Client: The site I want to block poses a mixed chemical problem. Greasy aromatic surface on the target's helices lies beside small polar side chains and a loop, so a binder has to bury hydrophobic groups without leaving polar ones unsatisfied. The target is a DUF4007 domain-containing protein from Pseudomonadota, and the starting binder is a nanobody. Residue numbers simply count along each chain as shown.

Target sequence: MTELRQALLTQLGFRFGINGPHAARTMMLDDLRVLMTNTQPQATRADYIAAVLDSNVLGKPTRKSRELALRHMATLYALEPLNPIFRALRRLWSLNEAAQPMLALSVALARDPLLRSTQAFVLAQPEGTPMPRNNLENFLNTSYPERFSPASLKSFAQNVAGTWTAAGLLQGRVRKFRSLPQIHPESIAMLLFLSFLEGRTGQRLFSSEWLSLFSVSQDELESLTSTASHRGLLVFMNAGGVKELRFPSYLRPEEEQIRQEVSHVV

Starting nanobody: DVQLQESGGGLVQAGGSLRLSCAASGSTSSILIMGWWRQAPGKEREFVARIFSTGDIALADSVKGRFTISIDSAENTLALQMNRLKPEDTAVYYCFAFTLDTYWGQGTQVTVSS

In silico complex, binder last:
Amino acid sequence: MTELRQALLTQLGFRFGINGPHAARTMMLDDLRVLMTNTQPQATRADYIAAVLDSNVLGKPTRKSRELALRHMATLYALEPLNPIFRALRRLWSLNEAAQPMLALSVALARDPLLRSTQAFVLAQPEGTPMPRNNLENFLNTSYPERFSPASLKSFAQNVAGTWTAAGLLQGRVRKFRSLPQIHPESIAMLLFLSFLEGRTGQRLFSSEWLSLFSVSQDELESLTSTASHRGLLVFMNAGGVKELRFPSYLRPEEEQIRQEVSHVV
Amino acid sequence: DVQLQESGGGLVQAGGSLRLSCAASGSTSSILIMGWWRQAPGKEREFVARIFSTGDIALADSVKGRFTISIDSAENTLALQMNRLKPEDTAVYYCFAFTLDTYWGQGTQVTVSS
Repeated sequence: MTELRQALLTQLGFRFGINGPHAARTMMLDDLRVLMTNTQPQATRADYIAAVLDSNVLGKPTRKSRELALRHMATLYALEPLNPIFRALRRLWSLNEAAQPMLALSVALARDPLLRSTQAFVLAQPEGTPMPRNNLENFLNTSYPERFSPASLKSFAQNVAGTWTAAGLLQGRVRKFRSLPQIHPESIAMLLFLSFLEGRTGQRLFSSEWLSLFSVSQDELESLTSTASHRGLLVFMNAGGVKELRFPSYLRPEEEQIRQEVSHVV
Repeated sequence: DVQLQESGGGLVQAGGSLRLSCAASGSTSSILIMGWWRQAPGKEREFVARIFSTGDIALADSVKGRFTISIDSAENTLALQMNRLKPEDTAVYYCFAFTLDTYWGQGTQVTVSS
């Protein structure tokens, strides 16, 4: 990926780099649910800051722990209406509680390079495959050689496993196994939107790595996309085998210009 | 089962360049990471470079700006372009591939004379 492409995607709300929040925390799904319930859909960044720091909606015992939670969640989710990925998260969040784990995972993958690096490893495991902690630790050590102490690597592996478990791609408490996540029109809409932000259009939207999070046939994926379109989450048209997807009102005009530039950069 | 065959090692003067290749065969579609480690006489193996199947690259600090790693997915061939070589780059270079297990090549000798 070129530096120009990364800069454009960063303006659309993606994060890149050598570090990410999962070295220290999971995607904190339960805290995100509490924060979203205790703020209005049109909340500003200042409102999220006040909710965590002043009102202590997350119930943290010290101001320091409130500050750390805010920093982690703001890094991971933006908590900023000027960020188009966070706006999409807010748009879809309250429509179906069952979709929230995958919605949160989708944003975490878009914004945490460390978590993102584990996707291919998790998806390579067939359903039901045991996932002992050592396997993920070995993958992470191979991925980031000489970067983490043994203790830090263990913590990193626990956070990653916790996030994939919360999203339904792993299951179990102590002993974890590969599982298949539940699929909803809202999470399909988010994954297609992320593919759209990366400059994909038409049929190519469905072949992105975003949709590989679901282990479903092309026909089932298109059926779920049609359901999402019927519910007004996106516009999907399939005329004579020519597929078109649109995301009305997801982007401001200046953001749409950036997205169009992404489609012209390799 | 993945098999790895390195080539391209040899003798070169300081400041010179070499290109190592590693051809992968067998169950190559399951490879998630490929890369290089090296071992100098009397020292432990040290990391050189790796590339994810998604294209993300990491290089050891000692080789940044001098070495480039790439993969030809169509031929399942990993390459390491080594420029501005120094005597301290002298080592046996091992190709590796990671699936659920780690597979190693036999190694290729790189010798950089002063």

Consultant: Bear in mind that the structures and the outcomes here are all computed, not measured, so whether any of these designs really binds is unknown. In the starting model, the nanobody's Leu32, Phe98 and Leu100 cover the target's aromatic patch around Phe121 and Phe139. Its Arg50 reaches the loop at Ser143, and its framework Phe47 rests on the target's Pro145. This design is the first incumbent.

Client: Begin with CDR1. Leu32 sits against the target's Ala120, Phe121 and Phe139, and Ile33 against Phe139, Thr142 and Ser143. Would the binder bind better or worse after Leu32 to Arg together with Ile33 to Leu?

Consultant: Much worse, according to the prediction, so the incumbent stays. The model finds no dependable placement for this variant, which leaves no new contacts to read. A likely factor is the arginine's charge, which suits a greasy patch poorly, but the two mutations can't be separated.

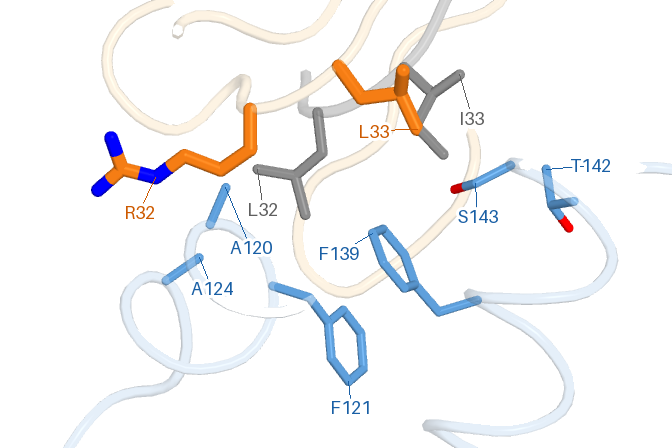
Leu32 to Arg and Ile33 to Leu near the target's Ala120, Phe121, Ala124, Phe139, Thr142 and Ser143, with the old side chains grey, the new ones orange and the target's residues blue. In every panel, a dashed line is a polar contact in that particular model; the description keeps to bonds found in a majority of the models.

Client: What verdict would you give Leu32 to Gly with Thr54 to Ser? Leu32 has the contacts just described, while Thr54, in CDR2, has no steady contact with the target.

Consultant: Strongly unfavourable; predicted binding drops a long way, and the incumbent is unchanged. Again the modelled pose can't be trusted. Glycine has no side chain to cover the target's Ala120 and phenylalanines, which may be the cause, though the serine came along too.

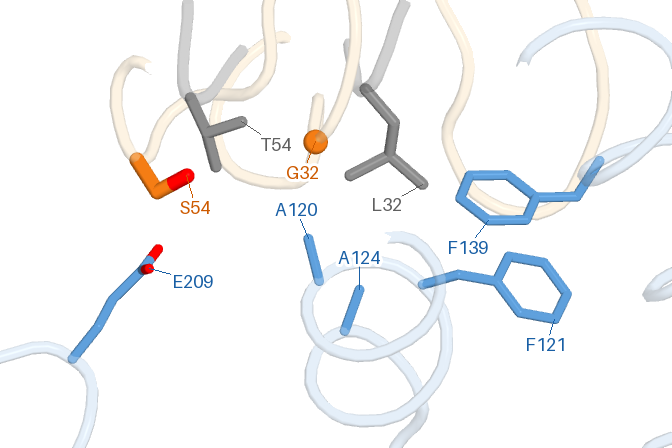
Leu32 to Gly and Thr54 to Ser near the target's Ala120, Phe121, Ala124, Phe139 and Glu209.

Client: Now Thr54 to Asn alone, at that same position without a steady contact. Is it favourable or unfavourable for binding?

Consultant: Unfavourable by prediction, though not drastically, and the incumbent holds. Asn54 finds no lasting contact either, while the binder's Leu100 gains one with the target's Gln125. Nothing in those contacts explains the loss.

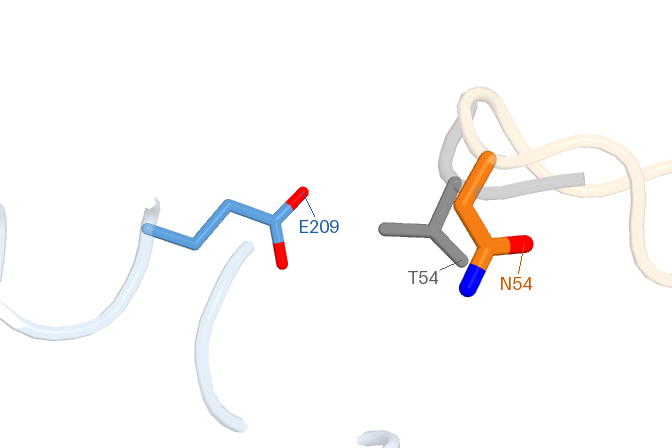
Thr54 to Asn near the target's Glu209.

Client: Next is Arg50 in CDR2, whose side chain hydrogen-bonds to the backbone of the target's Ser143. Would the binder be better or worse after Arg50 to Ala?

Consultant: Far worse, the model suggests, and the incumbent remains. The predicted complex loses its definition. Alanine's small nonpolar side chain can't make a hydrogen bond, which probably matters here.

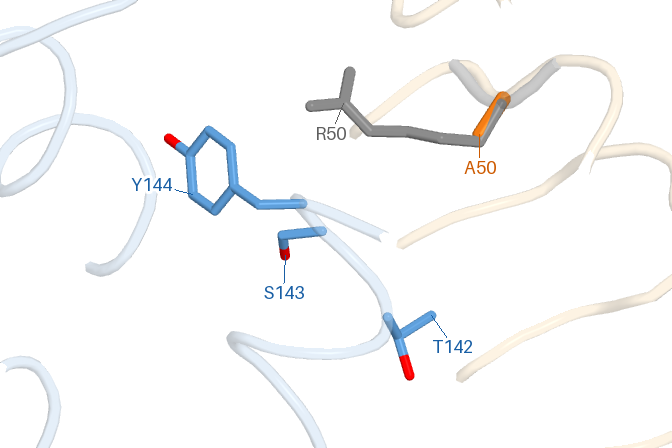
Arg50 to Ala, laid onto the earlier design's pose, near the target's Thr142, Ser143 and Tyr144.

Client: Turn to CDR3. Phe96 packs on the target's Thr142, and Phe98 on Phe121, Phe139 and Thr142. What is your verdict on Phe96 to Tyr with Phe98 to Leu?

Consultant: Unfavourable; binding is predicted to go down, by a moderate step, and the incumbent stays. Tyr96 and Leu98 keep the contacts of the residues they replace. Around the target's Asn135, the binder's Leu100 adds packing and a backbone hydrogen bond, and its Asp101 adds another hydrogen bond. In exchange, Ile33 lets go of Ser143 and Phe52 of Ser117. Losing an aromatic ring at 98 may cost something, but the pair doesn't show which mutation is responsible.

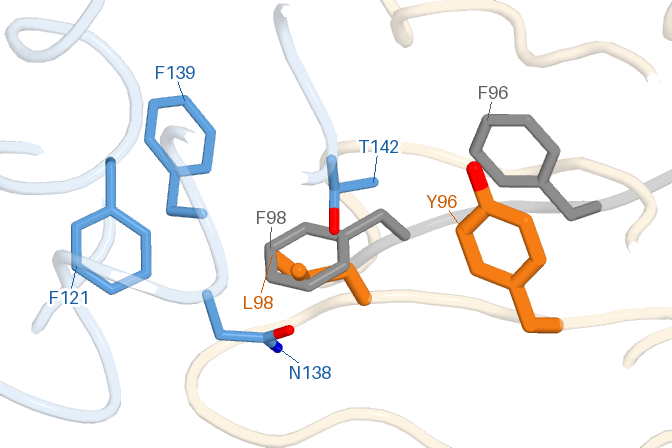
Phe96 to Tyr and Phe98 to Leu near the target's Phe121, Asn138, Phe139 and Thr142.

Client: Consider Arg50 to Ser combined with Leu100 to His. Arg50 holds the Ser143 backbone, and Leu100 packs on the target's Phe121. Is that favourable?

Consultant: No, it is heavily unfavourable in the prediction, and the incumbent is kept. No reliable pose emerges. Serine is shorter than arginine and uncharged, and histidine is more polar than leucine; either change could hurt.

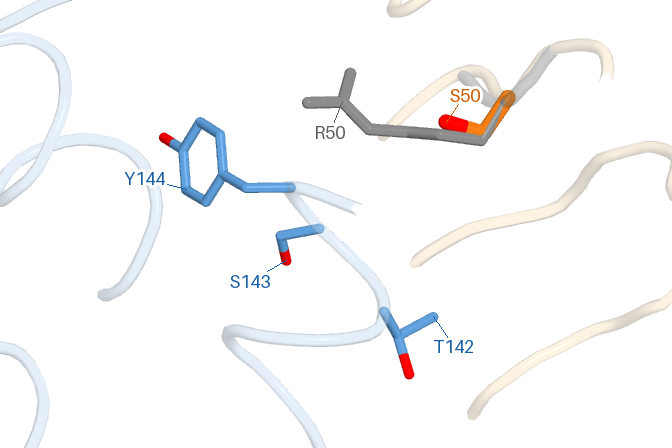
Arg50 to Ser, from the variant that also carries Leu100 to His, laid onto the earlier design's pose near the target's Thr142, Ser143 and Tyr144.

Client: Then take Arg50 to Ser by itself, giving up the same hydrogen bond to Ser143 but leaving Leu100 alone. Better or worse?

Consultant: Much worse again, as computed, so the incumbent stands. The binding mode is as uncertain as before. Serine at 50 is therefore enough for a large predicted loss, perhaps because its side chain is too short to replace arginine's. The effect of His100 stays unknown.

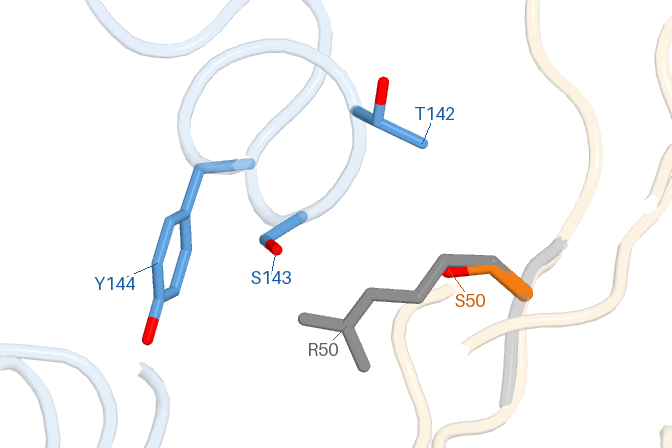
Arg50 to Ser alone, laid onto the earlier design's pose, near the target's Thr142, Ser143 and Tyr144.

Client: What verdict for Phe98 to Arg, where the phenylalanine packs on the target's Phe121, Phe139 and Thr142?

Consultant: Very unfavourable; predicted binding falls sharply, and the incumbent is retained. The model can't place the variant with any assurance. A charged side chain is probably a poor substitute for an aromatic one against two phenylalanines.

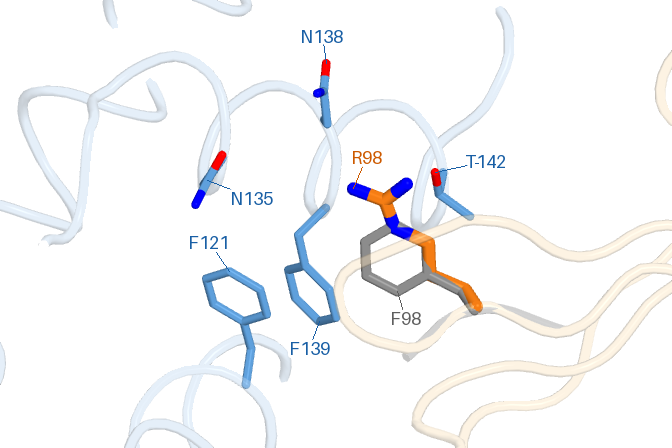
Phe98 to Arg, laid onto the earlier design's pose, near the target's Phe121, Asn135, Asn138, Phe139 and Thr142.

Client: Back to Arg50 and its hydrogen bond to the Ser143 backbone. Is Arg50 to Gly favourable or unfavourable?

Consultant: Unfavourable, with a large predicted loss, and the incumbent carries on. The interface can't be modelled with confidence. Glycine offers no side chain at all, so the hydrogen bond arginine makes has no replacement.

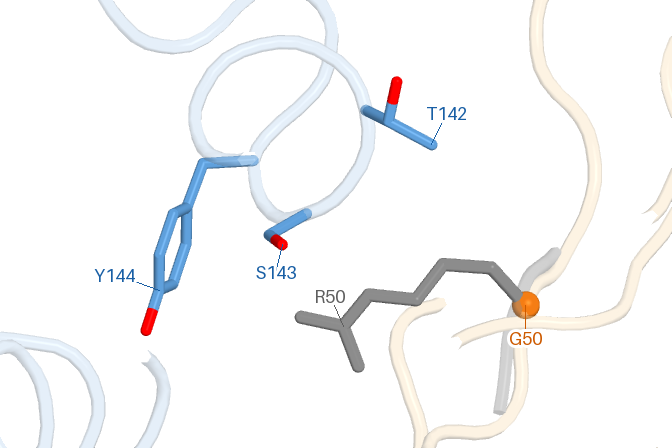
Arg50 to Gly, laid onto the earlier design's pose, near the target's Thr142, Ser143 and Tyr144.

Client: Phe52, in CDR2, packs on the target's Ser117 and Ser143, and Leu100 on Phe121. Would Phe52 to Tyr plus Leu100 to Ile bind better or worse?

Consultant: Far worse, on the model's reckoning, and the incumbent is untouched. There is no trustworthy pose to inspect. Tyrosine adds a hydroxyl and isoleucine changes the side chain's shape, but the prediction doesn't say which one matters.

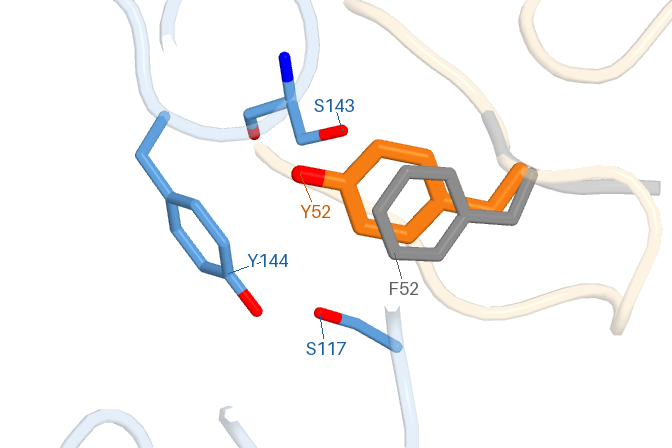
Phe52 to Tyr, from the variant that also carries Leu100 to Ile, laid onto the earlier design's pose near the target's Ser117, Ser143 and Tyr144.

Client: And your verdict on Phe52 to Leu alone, starting from the same two serine contacts?

Consultant: Favourable; predicted binding goes up by a clear margin. This variant becomes the incumbent, so Leu52 is carried forward. Leu52 keeps the packing on the target's Ser117 and gives up Ser143. A smaller, non-aromatic side chain may simply suit this spot better, although the contact list alone wouldn't have foretold a gain.

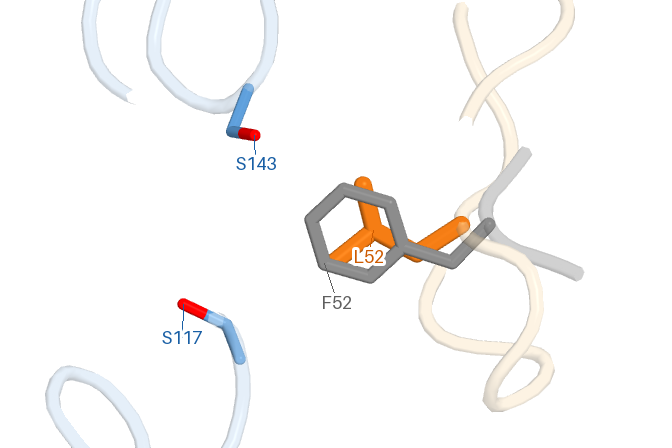
Phe52 to Leu near the target's Ser117 and Ser143.

Client: With Leu52 now packing on Ser117, is Leu52 to Val favourable or unfavourable?

Consultant: Unfavourable; the prediction is plainly worse, and the incumbent keeps Leu52. Val52 has no steady contact with the target. Valine is the smaller side chain, which probably explains the lost packing on Ser117.

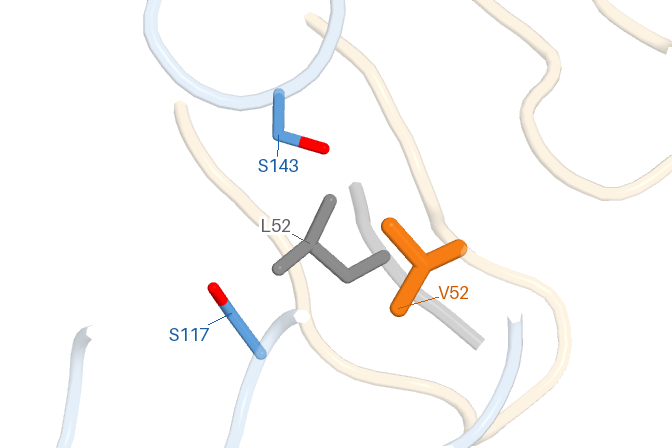
Leu52 to Val near the target's Ser117 and Ser143.

Client: Arg50 still hydrogen-bonds to the backbone of Ser143 in this incumbent. Would Arg50 to Gln be better or worse?

Consultant: Much worse, by the model's estimate, so nothing is carried forward. The pose becomes unreliable. Glutamine can still form hydrogen bonds, but it is shorter and lacks the positive charge, and one or both may matter.

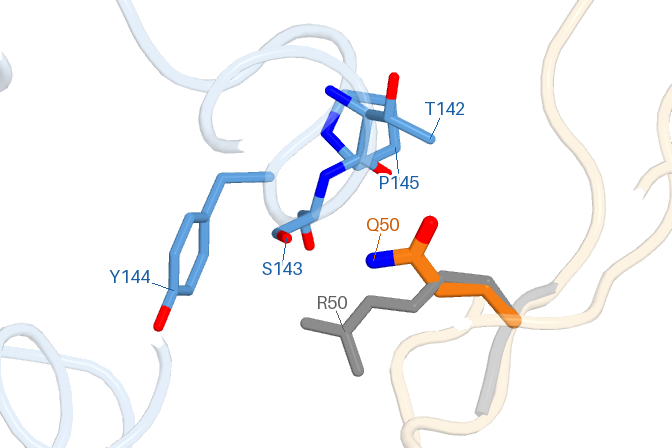
Arg50 to Gln, laid onto the earlier design's pose, near the target's Thr142, Ser143, Tyr144 and Pro145.

Client: What about Ile33 to Tyr with Phe98 to Met? Ile33 packs on the target's Phe139, Thr142 and Ser143; Phe98 now packs on Asn138, Phe139 and Thr142.

Consultant: The verdict is unfavourable, with a steep predicted drop, and the incumbent stays put. No clear binding mode comes out. Tyrosine is bulkier and more polar than isoleucine, and methionine gives up the aromatic ring, but the blame can't be divided between them.

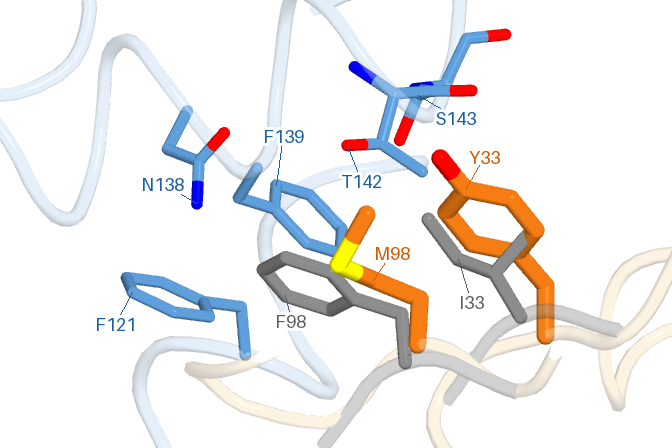
Ile33 to Tyr and Phe98 to Met, laid onto the earlier design's pose, near the target's Phe121, Asn138, Phe139, Thr142 and Ser143.

Client: Now Ile33 to Val with Ala58 to Leu. Ile33 has the three contacts I just listed, and Ala58, in CDR2, has no steady one. Favourable or unfavourable?

Consultant: Favourable, and by a wide predicted margin. Both mutations enter the incumbent. Val33 keeps the target's Phe139 and Thr142 but drops Ser143, while Leu58 makes slight contact with Ser143 and Pro145. Elsewhere, the binder's Arg50 now also packs on Ser143, and Leu100 on Asn135. Leu58 adds hydrophobic surface near the loop, which may help, but the gain belongs to the pair.

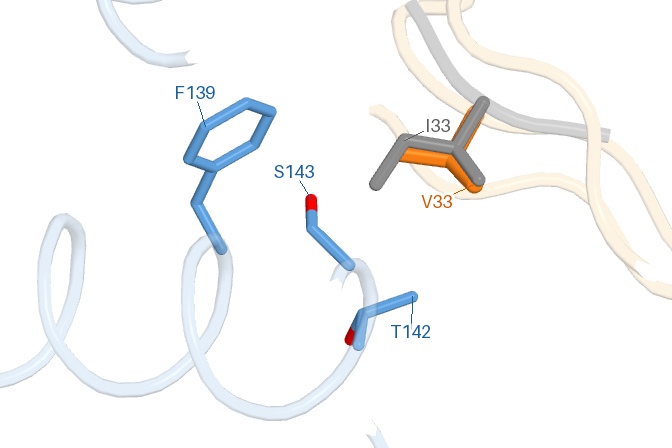
Ile33 to Val, from the variant that also carries Ala58 to Leu, near the target's Phe139, Thr142 and Ser143.

Client: Arg50 now both hydrogen-bonds to the Ser143 backbone and packs on that residue. In this new setting, is the binder better or worse after Arg50 to Gln?

Consultant: Far worse once more, in the prediction, and the incumbent keeps its arginine. The modelled pose is again too uncertain to read. Glutamine's lack of charge and shorter side chain remain the plausible reasons.

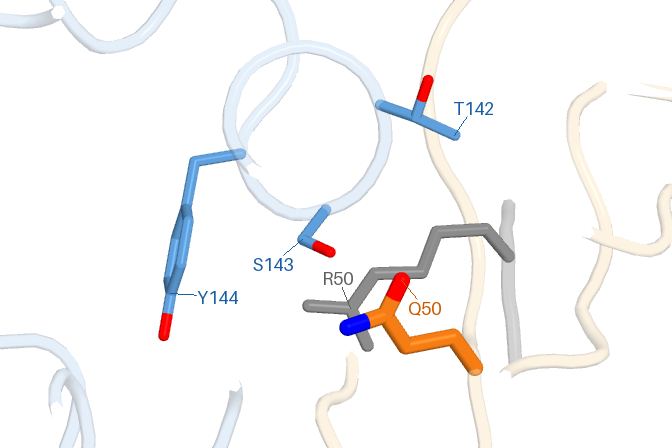
Arg50 to Gln, in the incumbent carrying Leu52, Val33 and Leu58, near the target's Thr142, Ser143 and Tyr144.

Client: Thr54 now lightly touches the target's Ala120. What verdict would you give Thr54 to Asn in this incumbent?

Consultant: Favourable; predicted binding rises clearly, and Asn54 joins the incumbent. It makes only light contact with the target's Arg116 and Glu209. A polar amide may suit those charged neighbours. The same mutation is predicted to hurt in the starting design, so its value seems to depend on the surrounding residues, and such faint contacts don't fully explain the reversal.

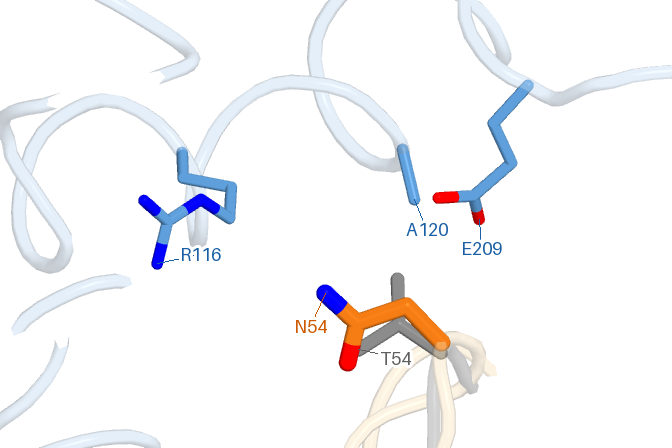
Thr54 to Asn near the target's Arg116, Ala120 and Glu209.

Client: Which design stands at the end, then?

Consultant: The one carrying Phe52 to Leu, Ile33 to Val, Ala58 to Leu and Thr54 to Asn. It is predicted to bind far better than the starting design, with a confidently modelled interface.

Final nanobody: DVQLQESGGGLVQAGGSLRLSCAASGSTSSILVMGWWRQAPGKEREFVARILSNGDILLADSVKGRFTISIDSAENTLALQMNRLKPEDTAVYYCFAFTLDTYWGQGTQVTVSS

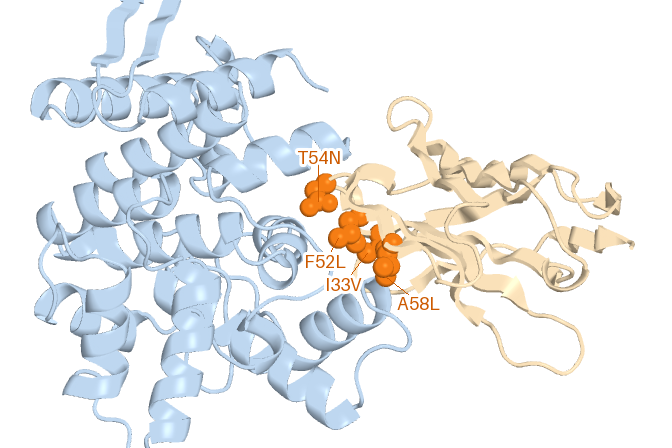
The whole final complex, with the target pale blue, the binder pale orange and the side chains that differ from the start shown as orange spheres.

Client: So what does this target want from a binder?

Consultant: Above all, the predictions favour arginine at binder position 50, reaching the backbone of the target's Ser143. Alanine, serine, glycine and glutamine each cost a great deal there on their own, so being polar is not enough.

Against the target's Phe121, Phe139 and Thr142, they favour hydrophobic side chains. Phe98 is the safest choice: arginine alone is heavily penalised, while leucine and methionine did poorly only in company with other mutations. Leu32, Phe96 and Leu100 also belong to this surface, but their replacements were always paired, so the case for each is weaker.

Position 52 is clearer. Leucine beats both phenylalanine and valine in single changes, which points to a mid-sized, non-aromatic side chain beside the target's Ser117. Val33 and Leu58 are favoured as a pair, with their separate shares unknown. Asn54 is worth trying only with those changes in place.

Near the target's Pro145, the framework residues Phe47 and Trp37 provide aromatic packing in the final model. Neither was varied, so keeping them is a cautious choice, not a tested rule. What to avoid is charge on the greasy patch and any loss of Arg50.